Refining a minibinder against a Kaistia LprI-like protein

The target is the lysozyme inhibitor LprI-like N-terminal domain-containing protein from Kaistia.

Target sequence: MRPILAGLLLLAAGALSTPAQAQTVSEAPDPIDTALAECLGKPETSTSPAMIACFDTARAAWEKEMAAAFFALSASLDAQSRALLRGSQKQWEGFMSSEQRFQAVRRASAQGAKLSVTFARENAELVKQRVLALRNYRGI

Starting binder: SFLRIMKAVLYEFMRETRELLAEKTAAARREGTEAAKRAVRELRRQAKKAIKLIKEEIQLTEEEERAQ

The two are predicted to dock like this:
């Protein structure tokens, strides 16, 4: 029960959350952030492809958290609010898809090789911020 | 794709809910008290509600996949 399900069952049967307090910016690192920092800190991650892999791994982990956060929020809402939330999430996914298509054009340009690390980092951050927003709605 | 990730997470939730209910049901049978039996009946009711919501979300997610 260590996985994401613990959060869902706590909503249905009671709370077993990590503290739902506003996370202080300086100080309560998420395990995904810790794992990313460890990945980037290894001696073998000095190359651009290795750094991109670290960020892509973090982004994939945040995508799983986004699915969990979306469903947890949806389960707490009435039917009309769930439909509006689903529409919001669909538009956010459309935004991400469009952003990634724009980035692909930029990577194909003469400057493109150096942009790939930047885009991997930025994409992981975009997914993380969506997760934090979805989680925050439940706290307000 | 996010929709495939969503389905994988939802199937994991459903499996874990069933495993928790089975685990607590067995524990209540070993304890044998009426309080333990009442707690498991309430847990089963909540697990059925959660599984219904999970199945509905899976269906909506599959409908979105077909529309793409």
């Amino acid at each position: 029960m260590r996985p994401i399900l613990a959060g869902l069952l706590l909503l249905a049967a009671g709370a077993l959350s990590t503290p739902a307090q506003a996370q202080t910016v300086s100080e309560a690192p998420d395990p995904i952030d810790t794992a990313l920092a460890e990945c980037l800190g290894k001696p073998e991650t000095s190359t651009s492809p290795a750094m991109i892999a670290c960020f892509d791994t973090a982004r994939a982990a945040w995508e799983k958290e986004m699915a969990a956060a979306f469903f947890a929020l949806s389960a707490s809402l009435d039917a009309q609010s769930r439909a509006l939330l689903r529409g919001s999430q669909k538009q956010w996914e459309g935004f991400m898809s469009s952003e990634q298509r724009f980035q692909a054009v930029r990577r194909a340009s003469a400057q493109g090789a150096k942009l790939s690390v930047t885009f991997a980092r930025e994409n992981a951050e975009l997914v993380k911020q969506r997760v934090l927003a979805l989680r925050n709605y439940r706290g307000i | 794709s996010f929709l495939r990730i969503m389905k994988a997470v939802l199937y994991e939730f459903m499996r874990e809910t069933r495993e928790l209910l089975a685990e607590k049901t067995a524990a209540a049978r070993r304890e044998g008290t009426e309080a333990a039996k009442r707690a498991v009946r309430e847990l089963r009711r909540q697990a059925k509600k959660a599984i219904k919501l999970i199945k509905e979300e899976i269906q909506l997610t599959e409908e979105e996949e077909r529309a793409q």

Every structure and every effect on binding described here is a computed prediction, and none has been measured.

1. We begin with p.Phe13Met/p.Leu53Phe, using the starting binder as the template. Phe13, on the binder's first helix, nestles among target Ile4, Leu8, Ala68 and Phe71; Leu53, on its second, grazes target Phe71 and Ala75. Computed binding goes down sharply. Phe53 meets those two residues more fully, but Met13 loses target Leu8 and Ala68. A flexible methionine may fill this hydrophobic hollow less well than a ring, though either change could be responsible.

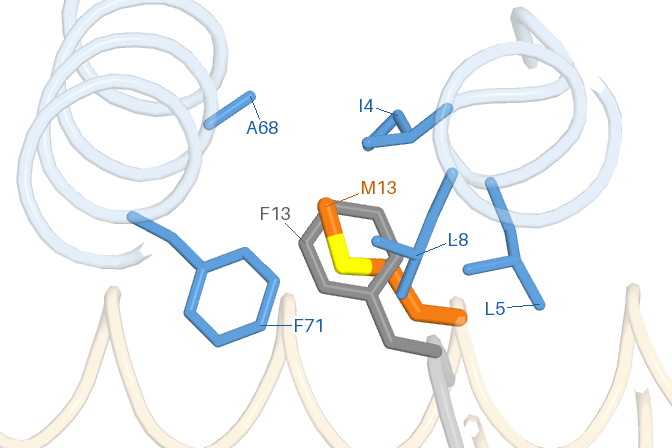
The p.Phe13Met change, with the old side chain in gray, the new one in orange, and target Ile4, Leu8, Ala68 and Phe71 in blue. Each close-up shows one of several predicted models, with close polar atoms joined by dashes; only those that persist from model to model count as bonds in the text.

2. Next comes p.Thr17Val/p.Gln46Val/p.Thr61Tyr. Binder Thr17 rests on target Leu9, Gln46 lies against target Ala12 and Ala13, and Thr61 brushes target Arg86. Predicted binding is greatly reduced. The binder can no longer be placed reliably, so we have no contacts to tell us which change matters.

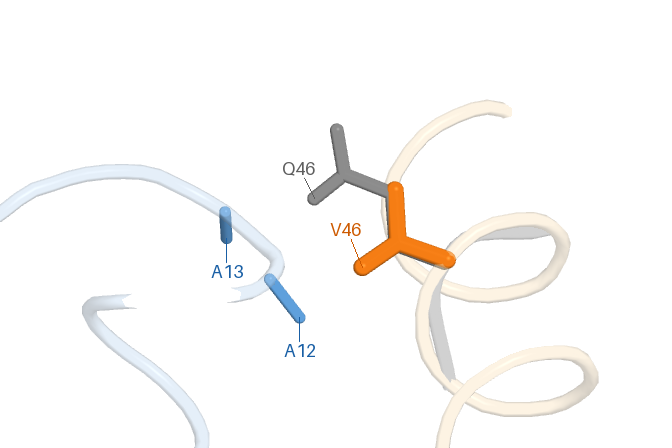
The p.Gln46Val change, laid onto the template's pose beside target Ala12 and Ala13.

3. Now consider p.Ile5Gly/p.Phe13Leu/p.Leu60Glu. Binder Ile5 leans on target Glu63 and Lys64, Phe13 occupies its hollow, and Leu60 lies along target Arg86. This step is predicted to impair binding severely, and no dependable pose emerges. Glycine tends to destabilize helices, and all three changes remove hydrophobic surface, so there are several plausible causes.

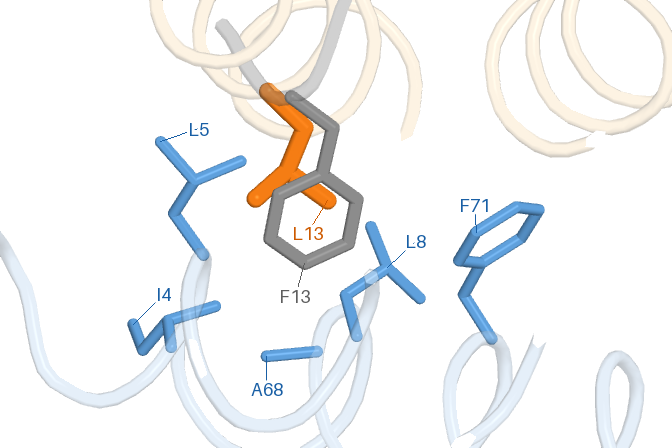
The p.Phe13Leu change among target Ile4, Leu5, Leu8, Ala68 and Phe71.

4. With p.Thr17Ala/p.Gln46Arg, we return to the threonine on target Leu9 and the glutamine on target Ala12 and Ala13. Computed binding goes down. Both new side chains only skim the target near Leu11, and the binder shifts, drawing its Phe13 away from target Ile4 and Leu8. Fresh contacts with target Leu10 and Leu11 apparently fail to compensate.

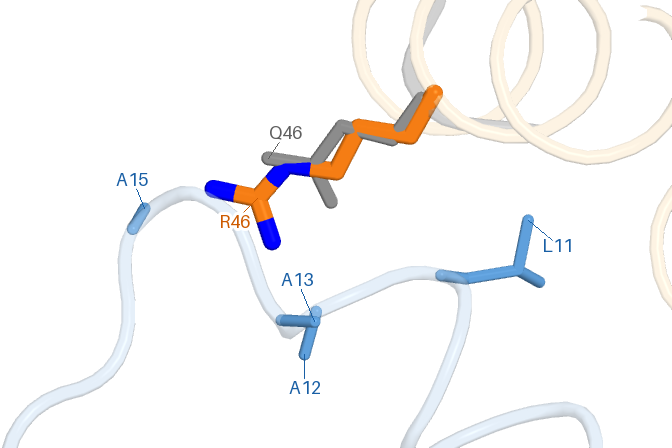
The p.Gln46Arg change with target Leu11, Ala12, Ala13 and Ala15.

5. The step p.Met6Ile/p.Thr17Met stays on the binder's first helix, where Met6 touches target Ala67 and Phe70, and Thr17 touches target Leu9. Predicted binding is much reduced. Branching near the backbone might make isoleucine a poor substitute for Met6, but without a trustworthy pose that remains a guess.

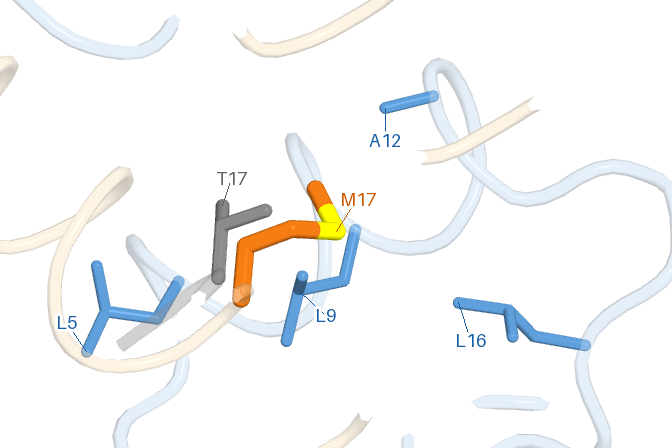
The p.Thr17Met change near target Leu5, Leu9, Ala12 and Leu16.

6. On the binder's second helix we have p.Gln46Trp/p.Ile54Asp. Gln46 sits against target Ala12 and Ala13, and Ile54 against target Phe71. Computed binding goes down steeply, leaving the binder's placement uncertain. A carboxylate beside a hydrophobic ring is probably costly, although the bulky tryptophan may contribute.

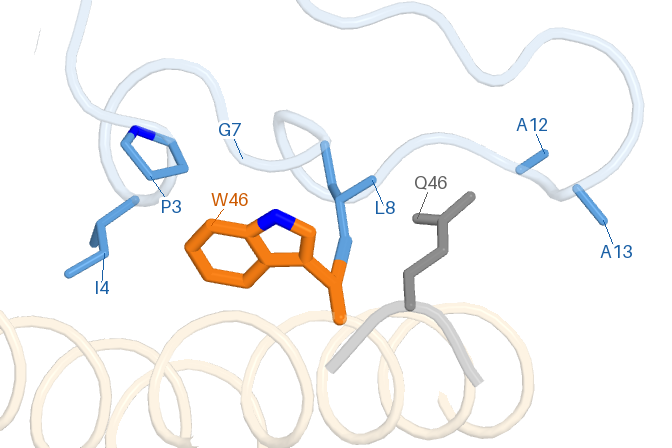
The p.Gln46Trp change with target Ile4, Leu8, Ala12 and Ala13.

7. Take p.Glu16Gln/p.Gln46Arg, where binder Glu16 contacts target Leu5 and Gln46 contacts the same target alanines. Predicted binding is essentially unchanged, and the template stays. In a shifted pose, Gln16 just reaches target Ile4, and Arg46 brushes target Ala12 and Leu16. Arginine can evidently be tolerated here, so it need not explain step 4 by itself.

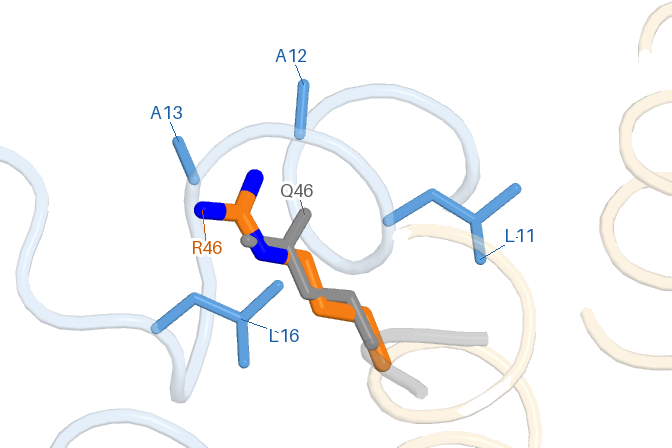
The p.Gln46Arg change beside target Leu11, Ala12, Ala13 and Leu16.

8. In p.Ile54Val/p.Leu60Phe, the old isoleucine touches target Phe71 and the old leucine touches target Arg86. The pair is predicted to impair binding heavily. Both replacements keep those partners, but binder Glu64 loses its salt bridge to target Arg86, and binder Phe13 loses target Ala68. Perhaps the ring disturbs the arginine, or valine covers Phe71 too thinly.

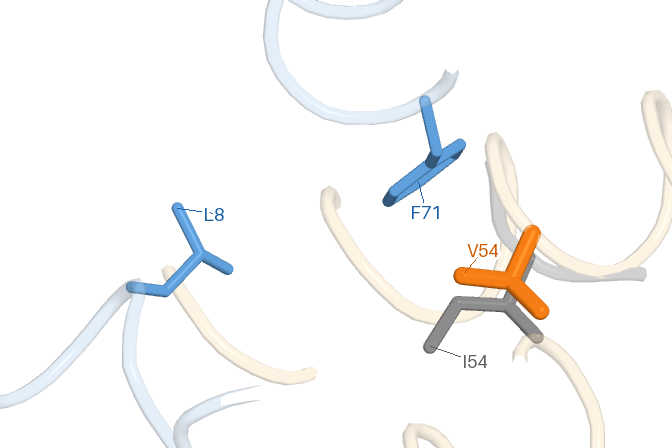
The p.Ile54Val change with target Leu8 and Phe71.

9. We turn to p.Phe2Val/p.Leu20Gly. Binder Phe2 sits among target Met66, Ala67, Gln89 and Glu93, while Leu20 meets target Met1 and Leu9. Predicted binding is reduced. Val2 retains only target Glu93, Gly20 has no lasting partner, and the pose moves. Trimming side chains at both ends of this helix's contact face probably loosens its seating.

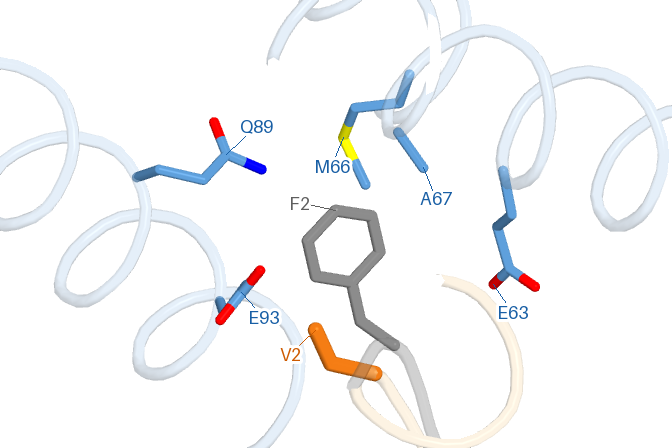
The p.Phe2Val change among target Met66, Ala67, Gln89 and Glu93.

10. The next step is p.Ala50Val/p.Ile54Met, on the binder's second helix. Ala50 has no consistent contact, and Ile54 rests on target Phe71. Computed binding goes up, and this becomes the template. Val50 reaches target Leu8, Leu9 and Phe71, and Met54 stays on that ring, although binder Phe13 lets go of it. Filling spare hydrophobic space is a likely explanation, but we cannot divide the credit between the changes.

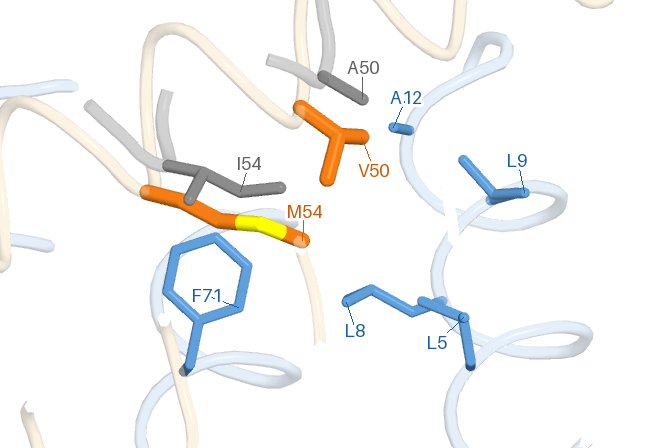
The p.Ala50Val/p.Ile54Met changes with target Leu5, Leu8, Leu9, Ala12 and Phe71.

11. Now we try p.Phe2Asp/p.Glu16Asp/p.Val50Thr. Binder Phe2 contacts target Met66, Ala67 and Glu93; Glu16 touches target Leu5 and forms a salt bridge with target Arg2; Val50 meets target Leu8, Leu9 and Phe71. Predicted binding is drastically reduced, with no reliable pose. Polar groups probably suit the hydrophobic sites poorly, and Asp2 could also repel target Glu93.

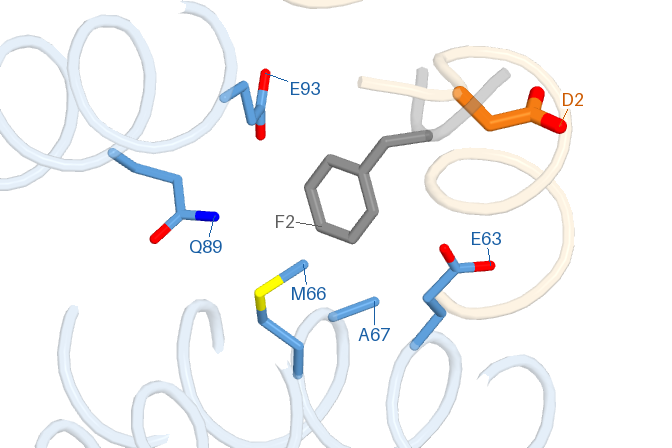
The p.Phe2Asp change, laid onto the template's pose near target Met66, Ala67, Gln89 and Glu93.

12. Consider p.Val9Phe/p.Leu60Val. Binder Val9 touches target Lys64 and Ala67, while Leu60 lies against target Arg86 and makes a backbone hydrogen bond with it. Computed binding goes down a long way. Phe9 reaches target Ala67, Ala68 and Phe71 as the binder shifts, and Val60 touches the arginine without the hydrogen bond. As in step 8, replacing Leu60 may unsettle that site, though the new ring could play a part.

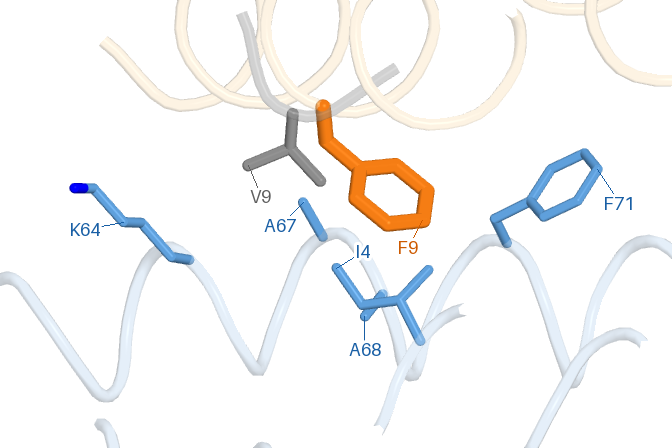
The p.Val9Phe change with target Lys64, Ala67, Ala68 and Phe71.

13. That brings us to p.Leu3Ala/p.Glu12Leu/p.Leu53His. Binder Leu3 grazes target Glu93, Glu12 has no regular partner, and Leu53 rests on target Phe71 and Ala75. Predicted binding is improved, and all three changes enter the template. His53 hydrogen-bonds to target Ser74 and to the backbone of target Phe71 and Ala75. Leu12 lightly touches target Ile4 and Lys64, while Ala3 makes no lasting contact. The histidine's polar ring looks the likeliest contributor, but it is not tested alone.

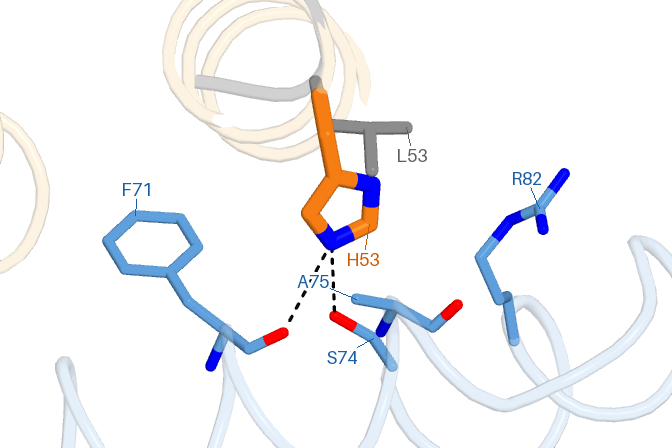
The p.Leu53His change beside target Phe71, Ser74, Ala75 and Arg82.

14. Next is p.Thr17Ala/p.Lys37Phe. By now binder Thr17 only brushes target Leu5, and Lys37 has no stable contact. Predicted binding is about unchanged, so neither change is kept. Ala17 brushes the same leucine and Phe37 finds no partner, which suggests that these positions contribute little in this template.

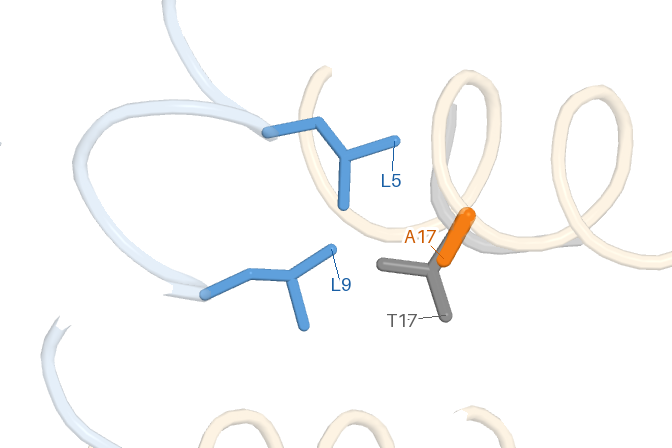
The p.Thr17Ala change near target Leu5 and Leu9.

15. In p.Phe2Lys/p.Glu57Asp, binder Phe2 starts among target Met66, Ala67, Phe70, Gln89 and Glu93. Binder Glu57 lies across target Phe70 and Phe71 and forms salt bridges with target Arg82 and Arg86. The step is predicted to impair binding severely, and it yields no credible pose. Lysine presumably cannot replace the ring's broad surface, while aspartate keeps the charge but may lack the reach.

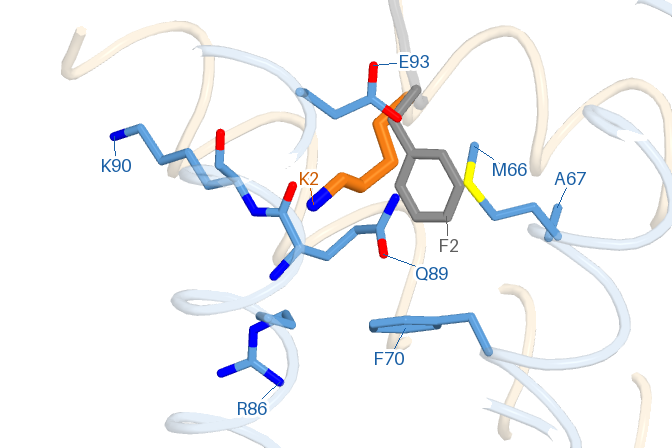
The p.Phe2Lys change, laid onto the template's pose among target Met66, Ala67, Phe70, Gln89 and Glu93.

16. With p.Ala3Leu/p.Ala8Glu, we replace two alanines on the binder's first helix, neither in steady touch with the target. Computed binding goes up, giving us a new template. The restored Leu3 still has no partner, but Glu8 forms a salt bridge with target Lys64. That charge pair is the plausible reason, although an indirect effect of the leucine is possible.

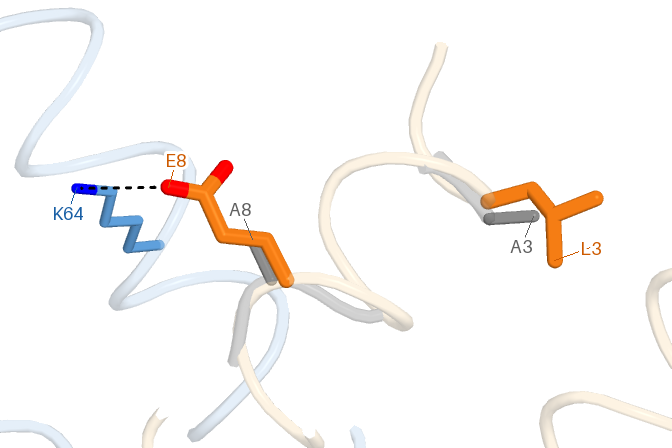
The p.Ala3Leu/p.Ala8Glu changes with target Lys64.

17. Now take p.Val9Phe/p.Thr17Val. Binder Val9 contacts target Lys64, Ala67 and Phe71, and Thr17 has no persistent contact. Predicted binding is roughly unchanged, and the template stands. Phe9 adds target Ile4, Leu8 and Ala68, and Val17 meets target Leu5, but binder Phe2 loses target Glu93 and binder Glu57 loses target Phe70. Gains and losses may cancel. The tolerance of Phe9 here also points toward Val60 in step 12, though the templates differ.

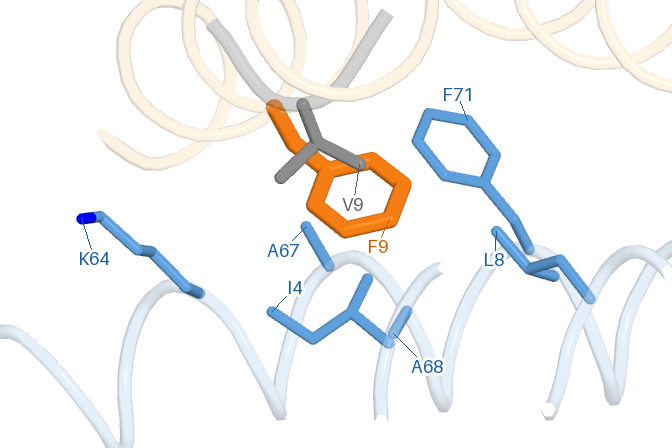
The p.Val9Phe change among target Ile4, Leu8, Lys64, Ala67, Ala68 and Phe71.

18. We move to p.Met6Val/p.Phe13Leu/p.Glu64Gln. Binder Met6 lies on target Phe70 and Phe71, Phe13 on target Leu5 and Leu8, and Glu64 pairs with target Arg86. Computed binding goes down sharply. Val6 touches only target Ala67, Leu13 keeps only target Leu5, and Gln64 offers the arginine a hydrogen bond in place of a salt bridge. The bridge from binder Glu8 to target Lys64 also disappears. Thinner packing and lost charge pairing probably add up.

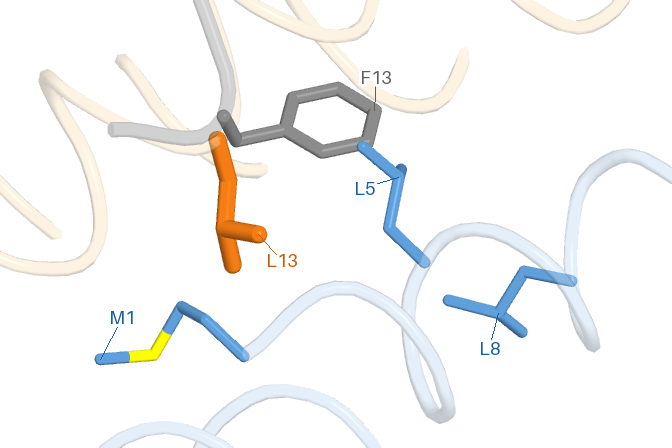
The p.Phe13Leu change with target Met1, Leu5 and Leu8.

The best design is therefore the template from step 16. It carries p.Ala8Glu/p.Glu12Leu/p.Ala50Val/p.Leu53His/p.Ile54Met, its modelled interface is confident, and its predicted binding is greatly improved over the start.

Final binder: SFLRIMKEVLYLFMRETRELLAEKTAAARREGTEAAKRAVRELRRQAKKVIKHMKEEIQLTEEEERAQ

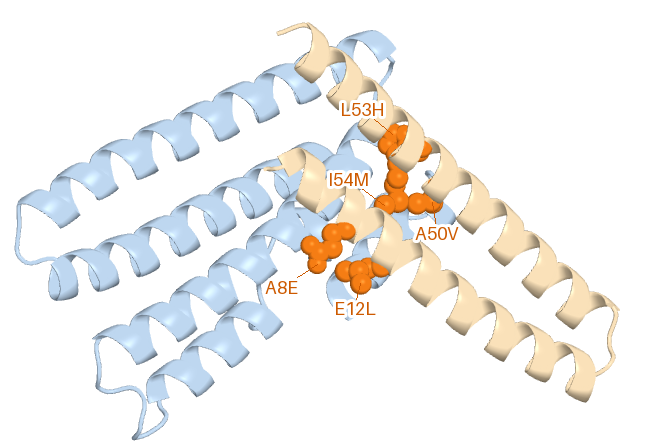
The whole final complex, with the target in pale blue, the binder in pale orange, and side chains that differ from the start as orange spheres.

So what does this target want? Because the changes come in groups, the lessons for single positions are inferences. The predictions favor hydrophobic cover for target Phe70 and Phe71, supplied by binder Met6, Val9, Met54 and Ile58. They favor an aromatic ring on either side, with binder Phe2 near target Met66 and Ala67, and binder Phe13 on target Leu5 and Leu8. Binder Val50 is favored together with Met54, although it is not among the final interface contacts.

Around that core, the predictions favor matched polar groups: histidine at binder position 53 for target Ser74 and the nearby backbone, and glutamates at position 8 for target Lys64, at 57 for target Arg82 and Arg86, and at 64 for Arg86, with binder Leu60 alongside.

They disfavor the combinations that replace binder Phe2, Met6, Phe13 or Leu60, put polar groups at positions 50 or 54, shorten Glu57 or neutralize Glu64. Extra hydrophobic bulk at the binder's positions 9, 17 and 46 brings no predicted gain in the combinations tried.